The target was a hemerythrin domain-containing protein from Bacteroidota.

Target sequence: MKKKIHIDDLHFEHVAWKNELAYQRDELKSFEHRLEEVAPRYTDKEVLKKVEHFQNQFIRHFEVLDILDHDINVHEDELSSFAKEHPVAVDHVQFHDHKDVREKVETQREIYQELKDEFLRFLTETM

Starting nanobody (VHH), numbered sequentially: QVKLEESGGGSVQTGGSLRLTCAASGRTHIIATMGWFRQAPGKEREFVSGILTITGSTGYADSVKGRFTISRDNAKNTVDLQMNSLKPEDTAIYYCAARKDYDDDYDPENFDYWGQGTQVTVSS

Co-folded model of the target and the binder:
Amino acid sequence: MKKKIHIDDLHFEHVAWKNELAYQRDELKSFEHRLEEVAPRYTDKEVLKKVEHFQNQFIRHFEVLDILDHDINVHEDELSSFAKEHPVAVDHVQFHDHKDVREKVETQREIYQELKDEFLRFLTETM
Amino acid sequence: QVKLEESGGGSVQTGGSLRLTCAASGRTHIIATMGWFRQAPGKEREFVSGILTITGSTGYADSVKGRFTISRDNAKNTVDLQMNSLKPEDTAIYYCAARKDYDDDYDPENFDYWGQGTQVTVSS
Repeated sequence: MKKKIHIDDLHFEHVAWKNELAYQRDELKSFEHRLEEVAPRYTDKEVLKKVEHFQNQFIRHFEVLDILDHDINVHEDELSSFAKEHPVAVDHVQFHDHKDVREKVETQREIYQELKDEFLRFLTETM
Repeated sequence: QVKLEESGGGSVQTGGSLRLTCAASGRTHIIATMGWFRQAPGKEREFVSGILTITGSTGYADSVKGRFTISRDNAKNTVDLQMNSLKPEDTAIYYCAARKDYDDDYDPENFDYWGQGTQVTVSS
């Protein structure tokens, strides 16, 4: 059974994604601060390698979050322009673009959760 | 659990082309980086090309730049390596690999998942 896809449903999901990505960004900033507190306590080479690993991964995640935020904004602008001519239902192009962004957001969610779990374990071992 | 399967290997003459495909299955949403490595007889495994899954950012070994192109199909969870202007020096087993972290140094020791490999042979 298929339902027509309403523009408001896509807008709602876009808002949810932007909120989720903003939350990830805020957590990453907190993790950076925690890492800055841990790093000076150690001279052990293996601990410092892990510090560098996390520093690099935080930078990568900030870059990915910026790209995803941009992708959502671009799709939202296109959807808003489409809605001026077609105020209720989306077409196949708009829905396809939405699914592409959804896949990226879902993938980042999983990759980010793996990093977060790894970092929190590192904190318990070093604090 | 992630499984990687390579296909598209074979034999070609110098100057020929081949296209390798790596299909990922299982928990593919945890894959941040995919890449191709190769190993010729008596040599160490070396980096060929890689791609970050979300950004699409690519990397190439100097020996293949301009001849090989890596691409990803988001819908199919596949990564392809288009190999043009093949030389006898490209003869090797080609391995697909994947990593849960975003990578930019392509050290094989850092990759979490590996395929079985596919033979590429380039004759004179």

Every structure and binding effect here was computed by a model, and none was measured.

## Candidate 1

I30N+Y102R was predicted to be strongly deleterious, and the model could not place the nanobody confidently. Ile30 in CDR1 had only grazed the target. Tyr102 in CDR3, however, had packed against the helical target residues Arg60, His61, Val64 and Ile111, with hydrogen bonds to Gln108 and, through the backbone, Gln57. Arginine probably suited that site poorly, bringing positive charge next to Arg60.

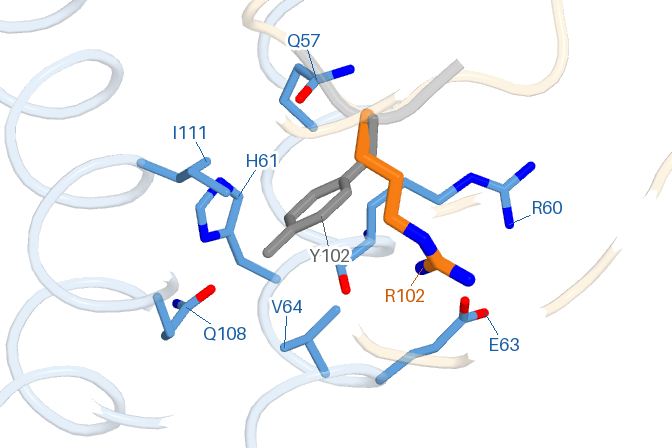
Y102R overlaid on the baseline pose near target Arg60, His61 and Gln108, with the old side chain gray, the new one orange and target residues blue. Each close-up shows one of several predicted models, with close polar atoms joined by dashes; the description keeps to bonds found in a majority of the models.

## Candidate 2

H29Q+D101H scored below the baseline. In CDR1, Gln29 packed on target Glu110 as histidine had. In CDR3, Asp101 had rested on target Gln57, close to the like charge of Glu118; His101 kept Gln57, reached His53 and hydrogen-bonded to Glu118. These apparently favorable contacts did not explain the drop.

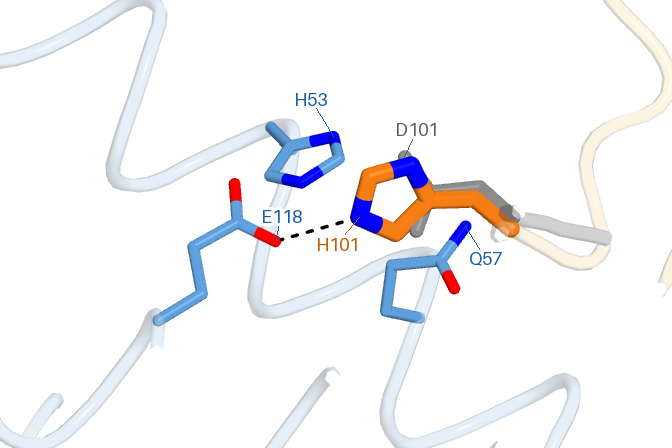
D101H with target His53, Gln57 and Glu118.

## Candidate 3

With I30V+Y102G+D104F, computed binding fell sharply and no reliable pose emerged. Beyond trimming Ile30, this removed the whole Tyr102 side chain and the acid of CDR3 Asp104, which had formed a salt bridge with target Arg60. Phenylalanine could not replace that charge pairing.

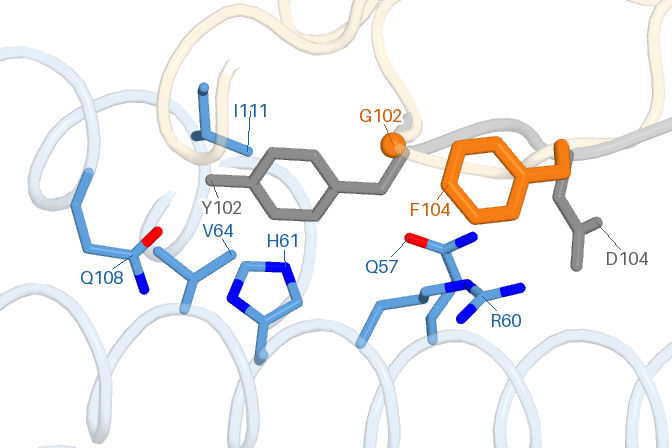
Y102G and D104F overlaid on the baseline pose near target Arg60, His61 and Val64.

## Candidate 4

I54H+D101P was far less likely to bind, by the model, which found no convincing arrangement. Ile54 in CDR2 had packed on target Val64, Leu68, Thr107 and Gln108. A polar ring may have fitted this partly hydrophobic patch badly, while proline could have distorted CDR3 just before Tyr102.

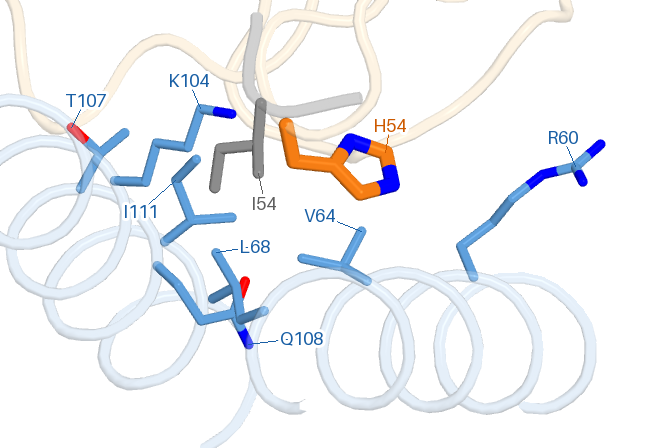
I54H overlaid on the baseline pose near target Val64, Leu68, Thr107 and Gln108.

## Candidate 5

R27N+I54N+D101G also scored far below the baseline, with the binding mode unresolved. The mutations removed the salt bridge from CDR1 Arg27 to target Glu110, took away the side chain resting on target Gln57, and put an amide where Ile54 had met Val64 and Leu68. Any of these could have contributed.

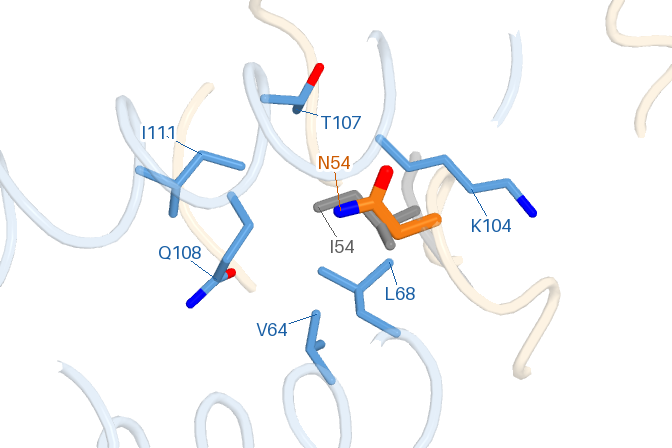
I54N with target Val64, Leu68, Thr107 and Gln108.

## Candidate 6

For R99S+Y102G, the model predicted a large loss and gave no dependable pose. Arg99 in CDR3 had merely brushed target His53, so the likelier cause was glycine vacating the space Tyr102 had filled between the target's helices.

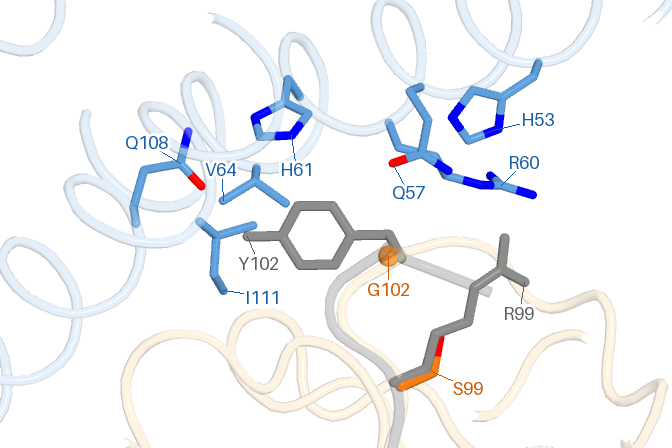
Y102G and R99S overlaid on the baseline pose near target His53, His61 and Ile111.

## Candidate 7

H29R+D101L was predicted to be neutral, so the baseline stayed. Arg29 retained target Glu110, packed on Glu106 and Thr107, and formed salt bridges with Glu103 and Glu106. Leu101 kept target Gln57 without the acid near Glu118. Both changes looked electrostatically sensible, and the contacts left the lack of gain unexplained.

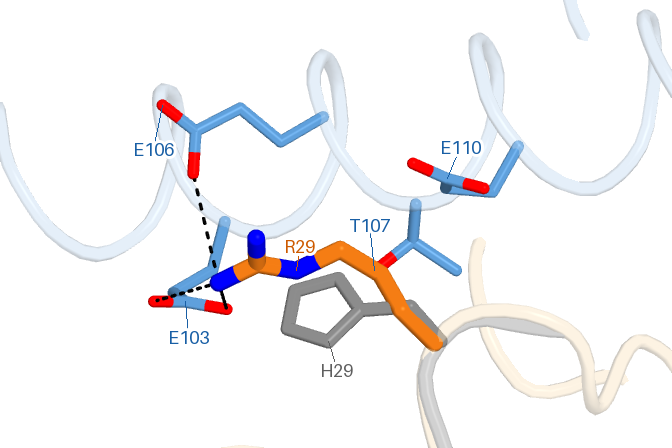
H29R with target Glu103, Glu106, Thr107 and Glu110.

## Candidate 8

Computed binding went down with I31Y+D101N+Y102N, and the nanobody adopted a different pose. CDR1 position 31 went from skimming target Thr107 and Ile111 to skimming Gln55 and Ile59. Asn101 only grazed target Asn56, while Asn102 hydrogen-bonded to Asn56 and the Glu52 backbone. These polar contacts apparently did not make up for the tyrosine's packing.

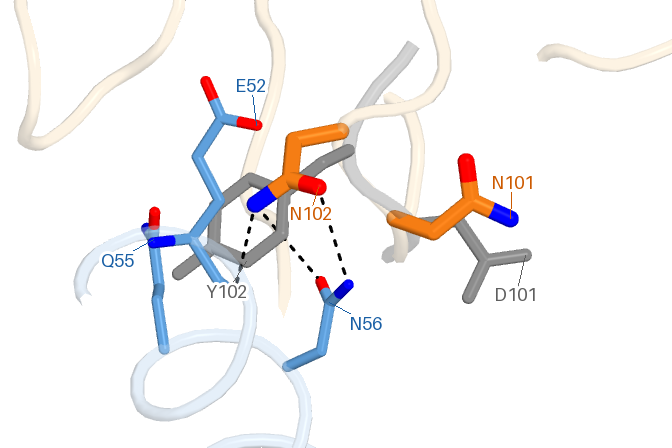
Y102N and D101N, with the old binder overlaid on the new pose, near target Glu52, Gln55 and Asn56.

## Candidate 9

Y102R+D104N made binding much less likely in the model, leaving the pose uncertain. Both mutated positions had contacted target Arg60. One gained a positive charge and the other lost its negative one, plausibly turning attraction into repulsion while also sacrificing the aromatic ring.

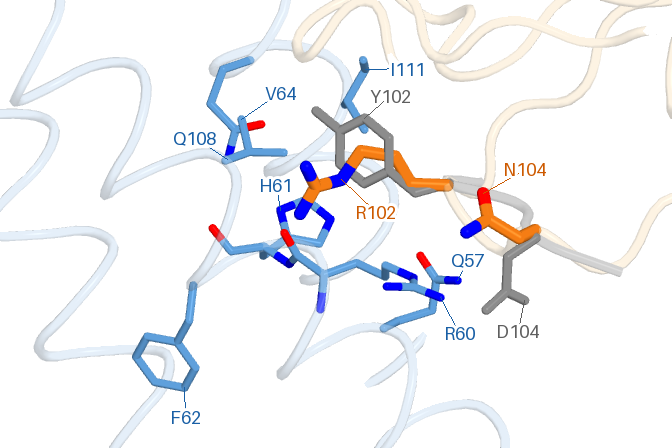
Y102R and D104N overlaid on the baseline pose near target Arg60, His61 and Val64.

## Candidate 10

I54V+D107L was predicted to be beneficial and became the baseline. Val54 kept the isoleucine's packing on target Val64, Leu68, Thr107 and Gln108 and added Lys104. The nanobody's framework residue Asn74 also came to rest on target Glu103, suggesting that the smaller side chain allowed closer seating. CDR3 position 107 had no consistent target contact before or after, though an indirect contribution remained possible.

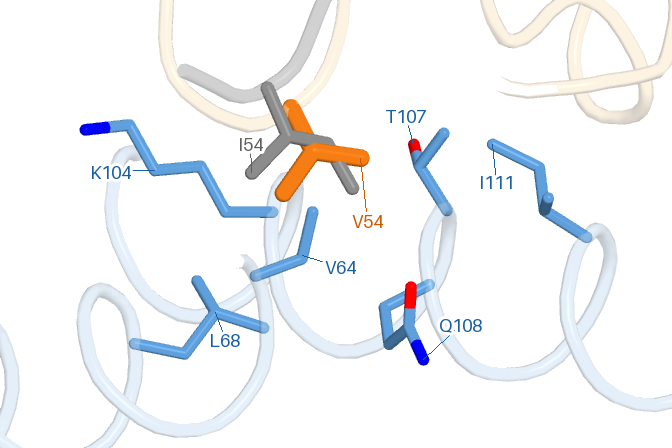
I54V with target Val64, Leu68, Lys104, Thr107 and Gln108.

## Candidate 11

V54I+D101V scored below the new baseline. Restoring isoleucine lost target Lys104, while Val101 kept Gln57. Elsewhere, the nanobody's Asn74 left target Glu103, and its Arg27 and Ile30 lost contacts they had been making with target Glu114. Gains from nanobody His29 to target Thr107 and from nanobody Asp104 to target Arg60 seemingly did not compensate.

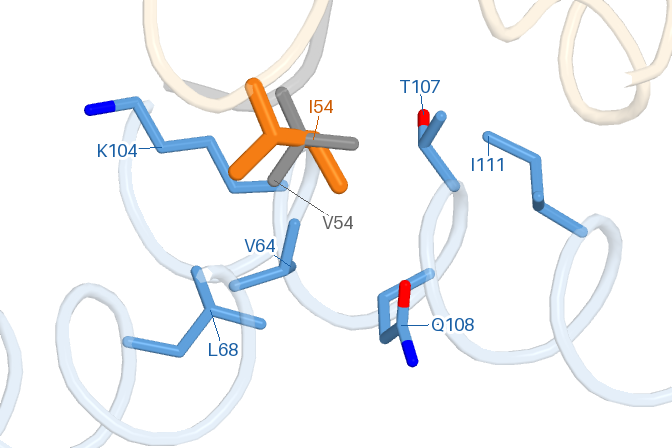
V54I with target Val64, Leu68 and Lys104.

## Candidate 12

The model rated R27H+I30P+Y102F strongly deleterious and could not settle on a pose. Phenylalanine kept the ring but lacked the hydroxyl needed to hydrogen-bond with target Gln108. The CDR1 mutations also replaced the Arg27 salt bridge and Ile30 packing at target Glu114, so the hydroxyl's importance was not established.

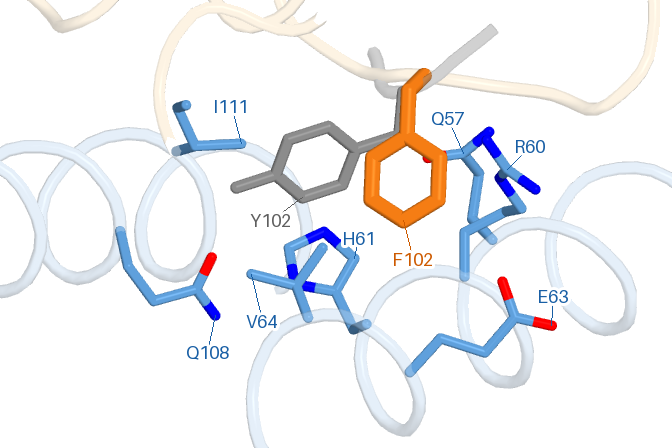
Y102F overlaid on the baseline pose near target His61, Val64, Gln108 and Ile111.

## Candidate 13

Computed binding went up with R99L+D101Y, and both mutations were carried forward. Tyr101 packed along target His53, Gln57 and Glu118 and hydrogen-bonded to Glu118, replacing the aspartate's like-charge encounter. Leu99 gave up arginine's glancing contacts, and the nanobody's Asp104 regained its salt bridge to target Arg60.

Tyrosine's size and hydroxyl plausibly suited this site. Still, histidine had made similar contacts in candidate 2 without a gain, so the ring's exact fit or the accompanying mutations probably mattered too.

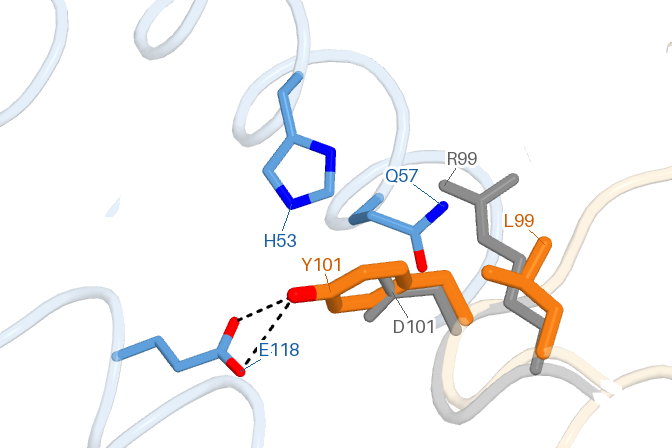
D101Y and R99L with target His53, Gln57 and Glu118.

## Candidate 14

I30E+Y102N+D104P scored far below the baseline, without a credible pose. Glu30 introduced an acid where isoleucine had brushed target Ile111 and the acidic Glu114. Asparagine was probably too small to replace Tyr102's packing, and proline removed the charge paired with target Arg60.

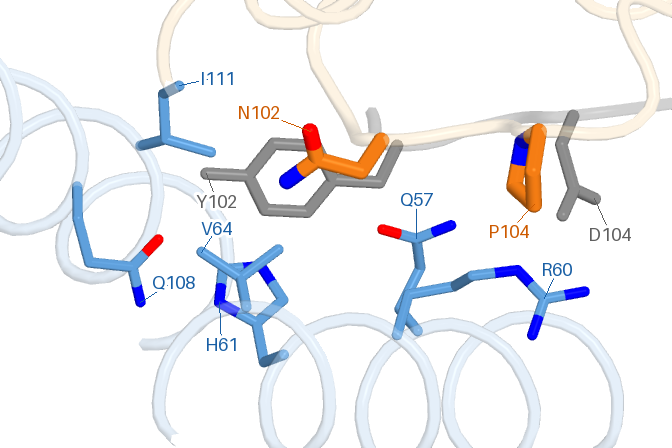
Y102N and D104P overlaid on the baseline pose near target Arg60, His61 and Val64.

## Candidate 15

H29K+L52N+L99Q was more likely to bind, by the model, and became the baseline. Lys29 preserved the packing on target Glu110 and added salt bridges to Glu103 and Glu106, a good charge match for that acidic helix face. Asn52 in CDR2 just reached target Val64, where leucine had made no regular contact, and position 99 stayed off the target. Arginine had formed the same bridges in the neutral candidate 7, so they could not take sole credit.

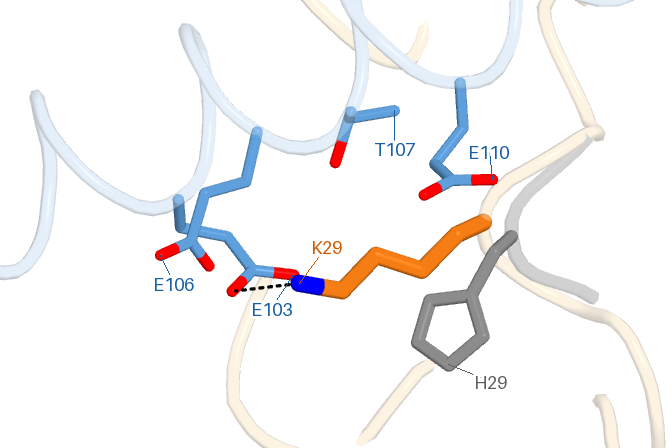
H29K with target Glu103, Glu106 and Glu110.

## Candidate 16

With T55S+Y102D, computed binding dropped steeply and the model lost confidence in the placement. Serine lacked the methyl group of CDR2 Thr55, which had packed on target Val64 and Ile67. Aspartate might have paired with target Arg60, but it was a poor substitute for an aromatic ring lying against Val64 and Ile111.

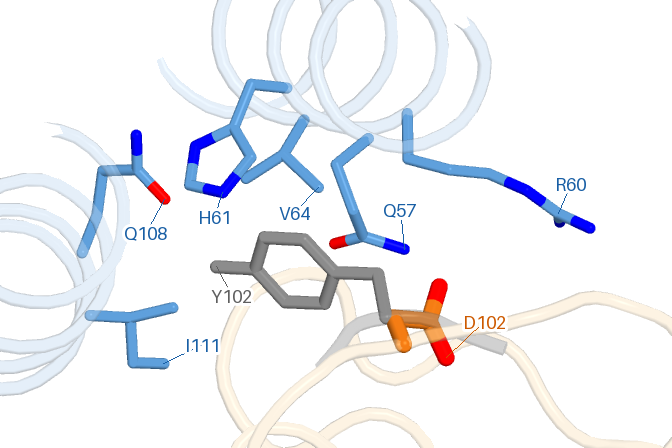
Y102D overlaid on the baseline pose near target Arg60, Val64 and Ile111.

## Candidate 17

Y101S+D103E+D104L, all in CDR3, was predicted to be deleterious. Ser101 only skimmed target His53 and Gln57 and lost tyrosine's hydrogen bond to Glu118. The new glutamate at 103 grazed target Arg60, while Leu104 traded the Arg60 salt bridge for packing on Asn56 and Arg60. The interface also seemed to loosen elsewhere, as nanobody Val54, Asn74 and Lys100 lost target Lys104, Glu103 and Glu118, respectively.

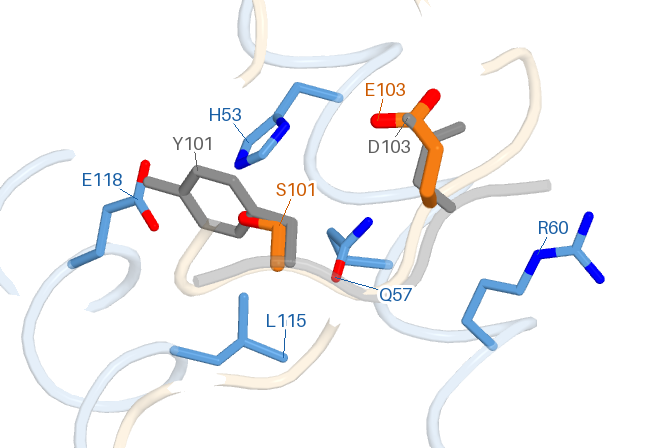
Y101S and D103E with target His53, Gln57, Arg60 and Glu118.

## Candidate 18

V54I+D103E scored below the baseline. Ile54 held on to target Lys104 this time but lost Gln108. The nanobody's Glu103 brushed target Gln57, where aspartate had made no lasting contact. Together with candidates 10 and 11, this suggested that valine fitted position 54 better than isoleucine, although that swap was never tested alone.

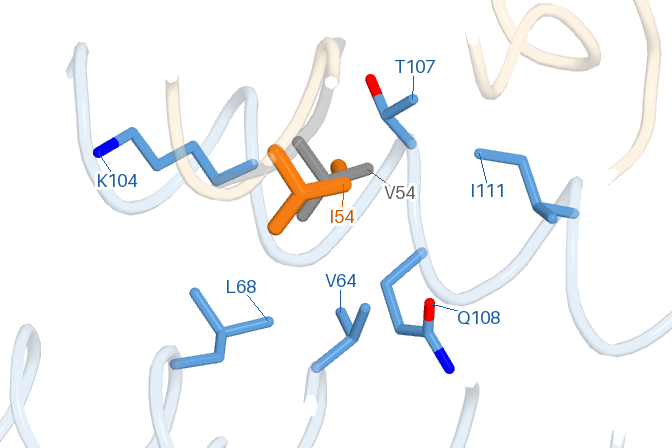
V54I with target Val64, Leu68, Lys104 and Gln108.

## What the predictions favored

Candidate 15 was the best overall, with a confidently modelled interface and predicted binding far above the start. It carried H29K+L52N+I54V+R99Q+D101Y+D107L.

Final sequence: QVKLEESGGGSVQTGGSLRLTCAASGRTKIIATMGWFRQAPGKEREFVSGINTVTGSTGYADSVKGRFTISRDNAKNTVDLQMNSLKPEDTAIYYCAAQKYYDDDYLPENFDYWGQGTQVTVSS

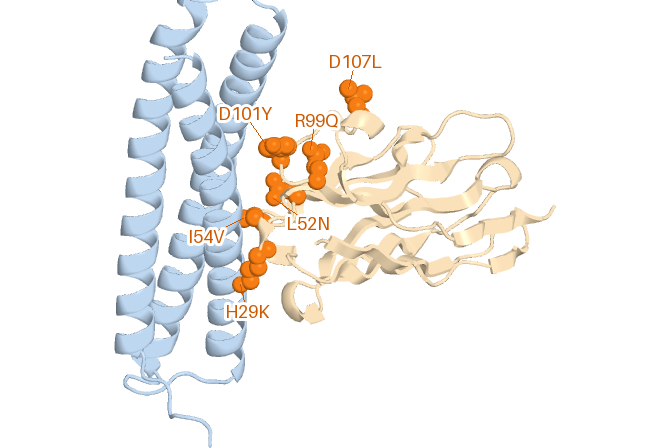
The final complex, with the target pale blue, the nanobody pale orange and side chains that differ from the start as orange spheres.

The predictions favored a core built on nanobody Tyr102, packed among target Arg60, His61, Val64 and Ile111 and hydrogen-bonded to Gln108. Every candidate that replaced it scored lower, though all carried other mutations. Beside it, they favored a compact hydrophobic valine at 54 against target Val64 and Leu68, with Thr55 covering Val64 and Ile67. At 101, they favored a tyrosine spanning target His53, Gln57 and Glu118.

Around this core, the best design matched the target's charges: Lys29 met target Glu103 and Glu106, Arg27 met Glu114, Lys100 met Glu114 and Glu118, and Asp104 met Arg60. The roles of nanobody positions 52, 99 and 107 remained unclear.

The predictions argued against replacing Tyr102, putting polar side chains at 54, removing the acid at 104, or placing acids or prolines at 30 and 101, with the caveat that each mutation was judged in combination with others.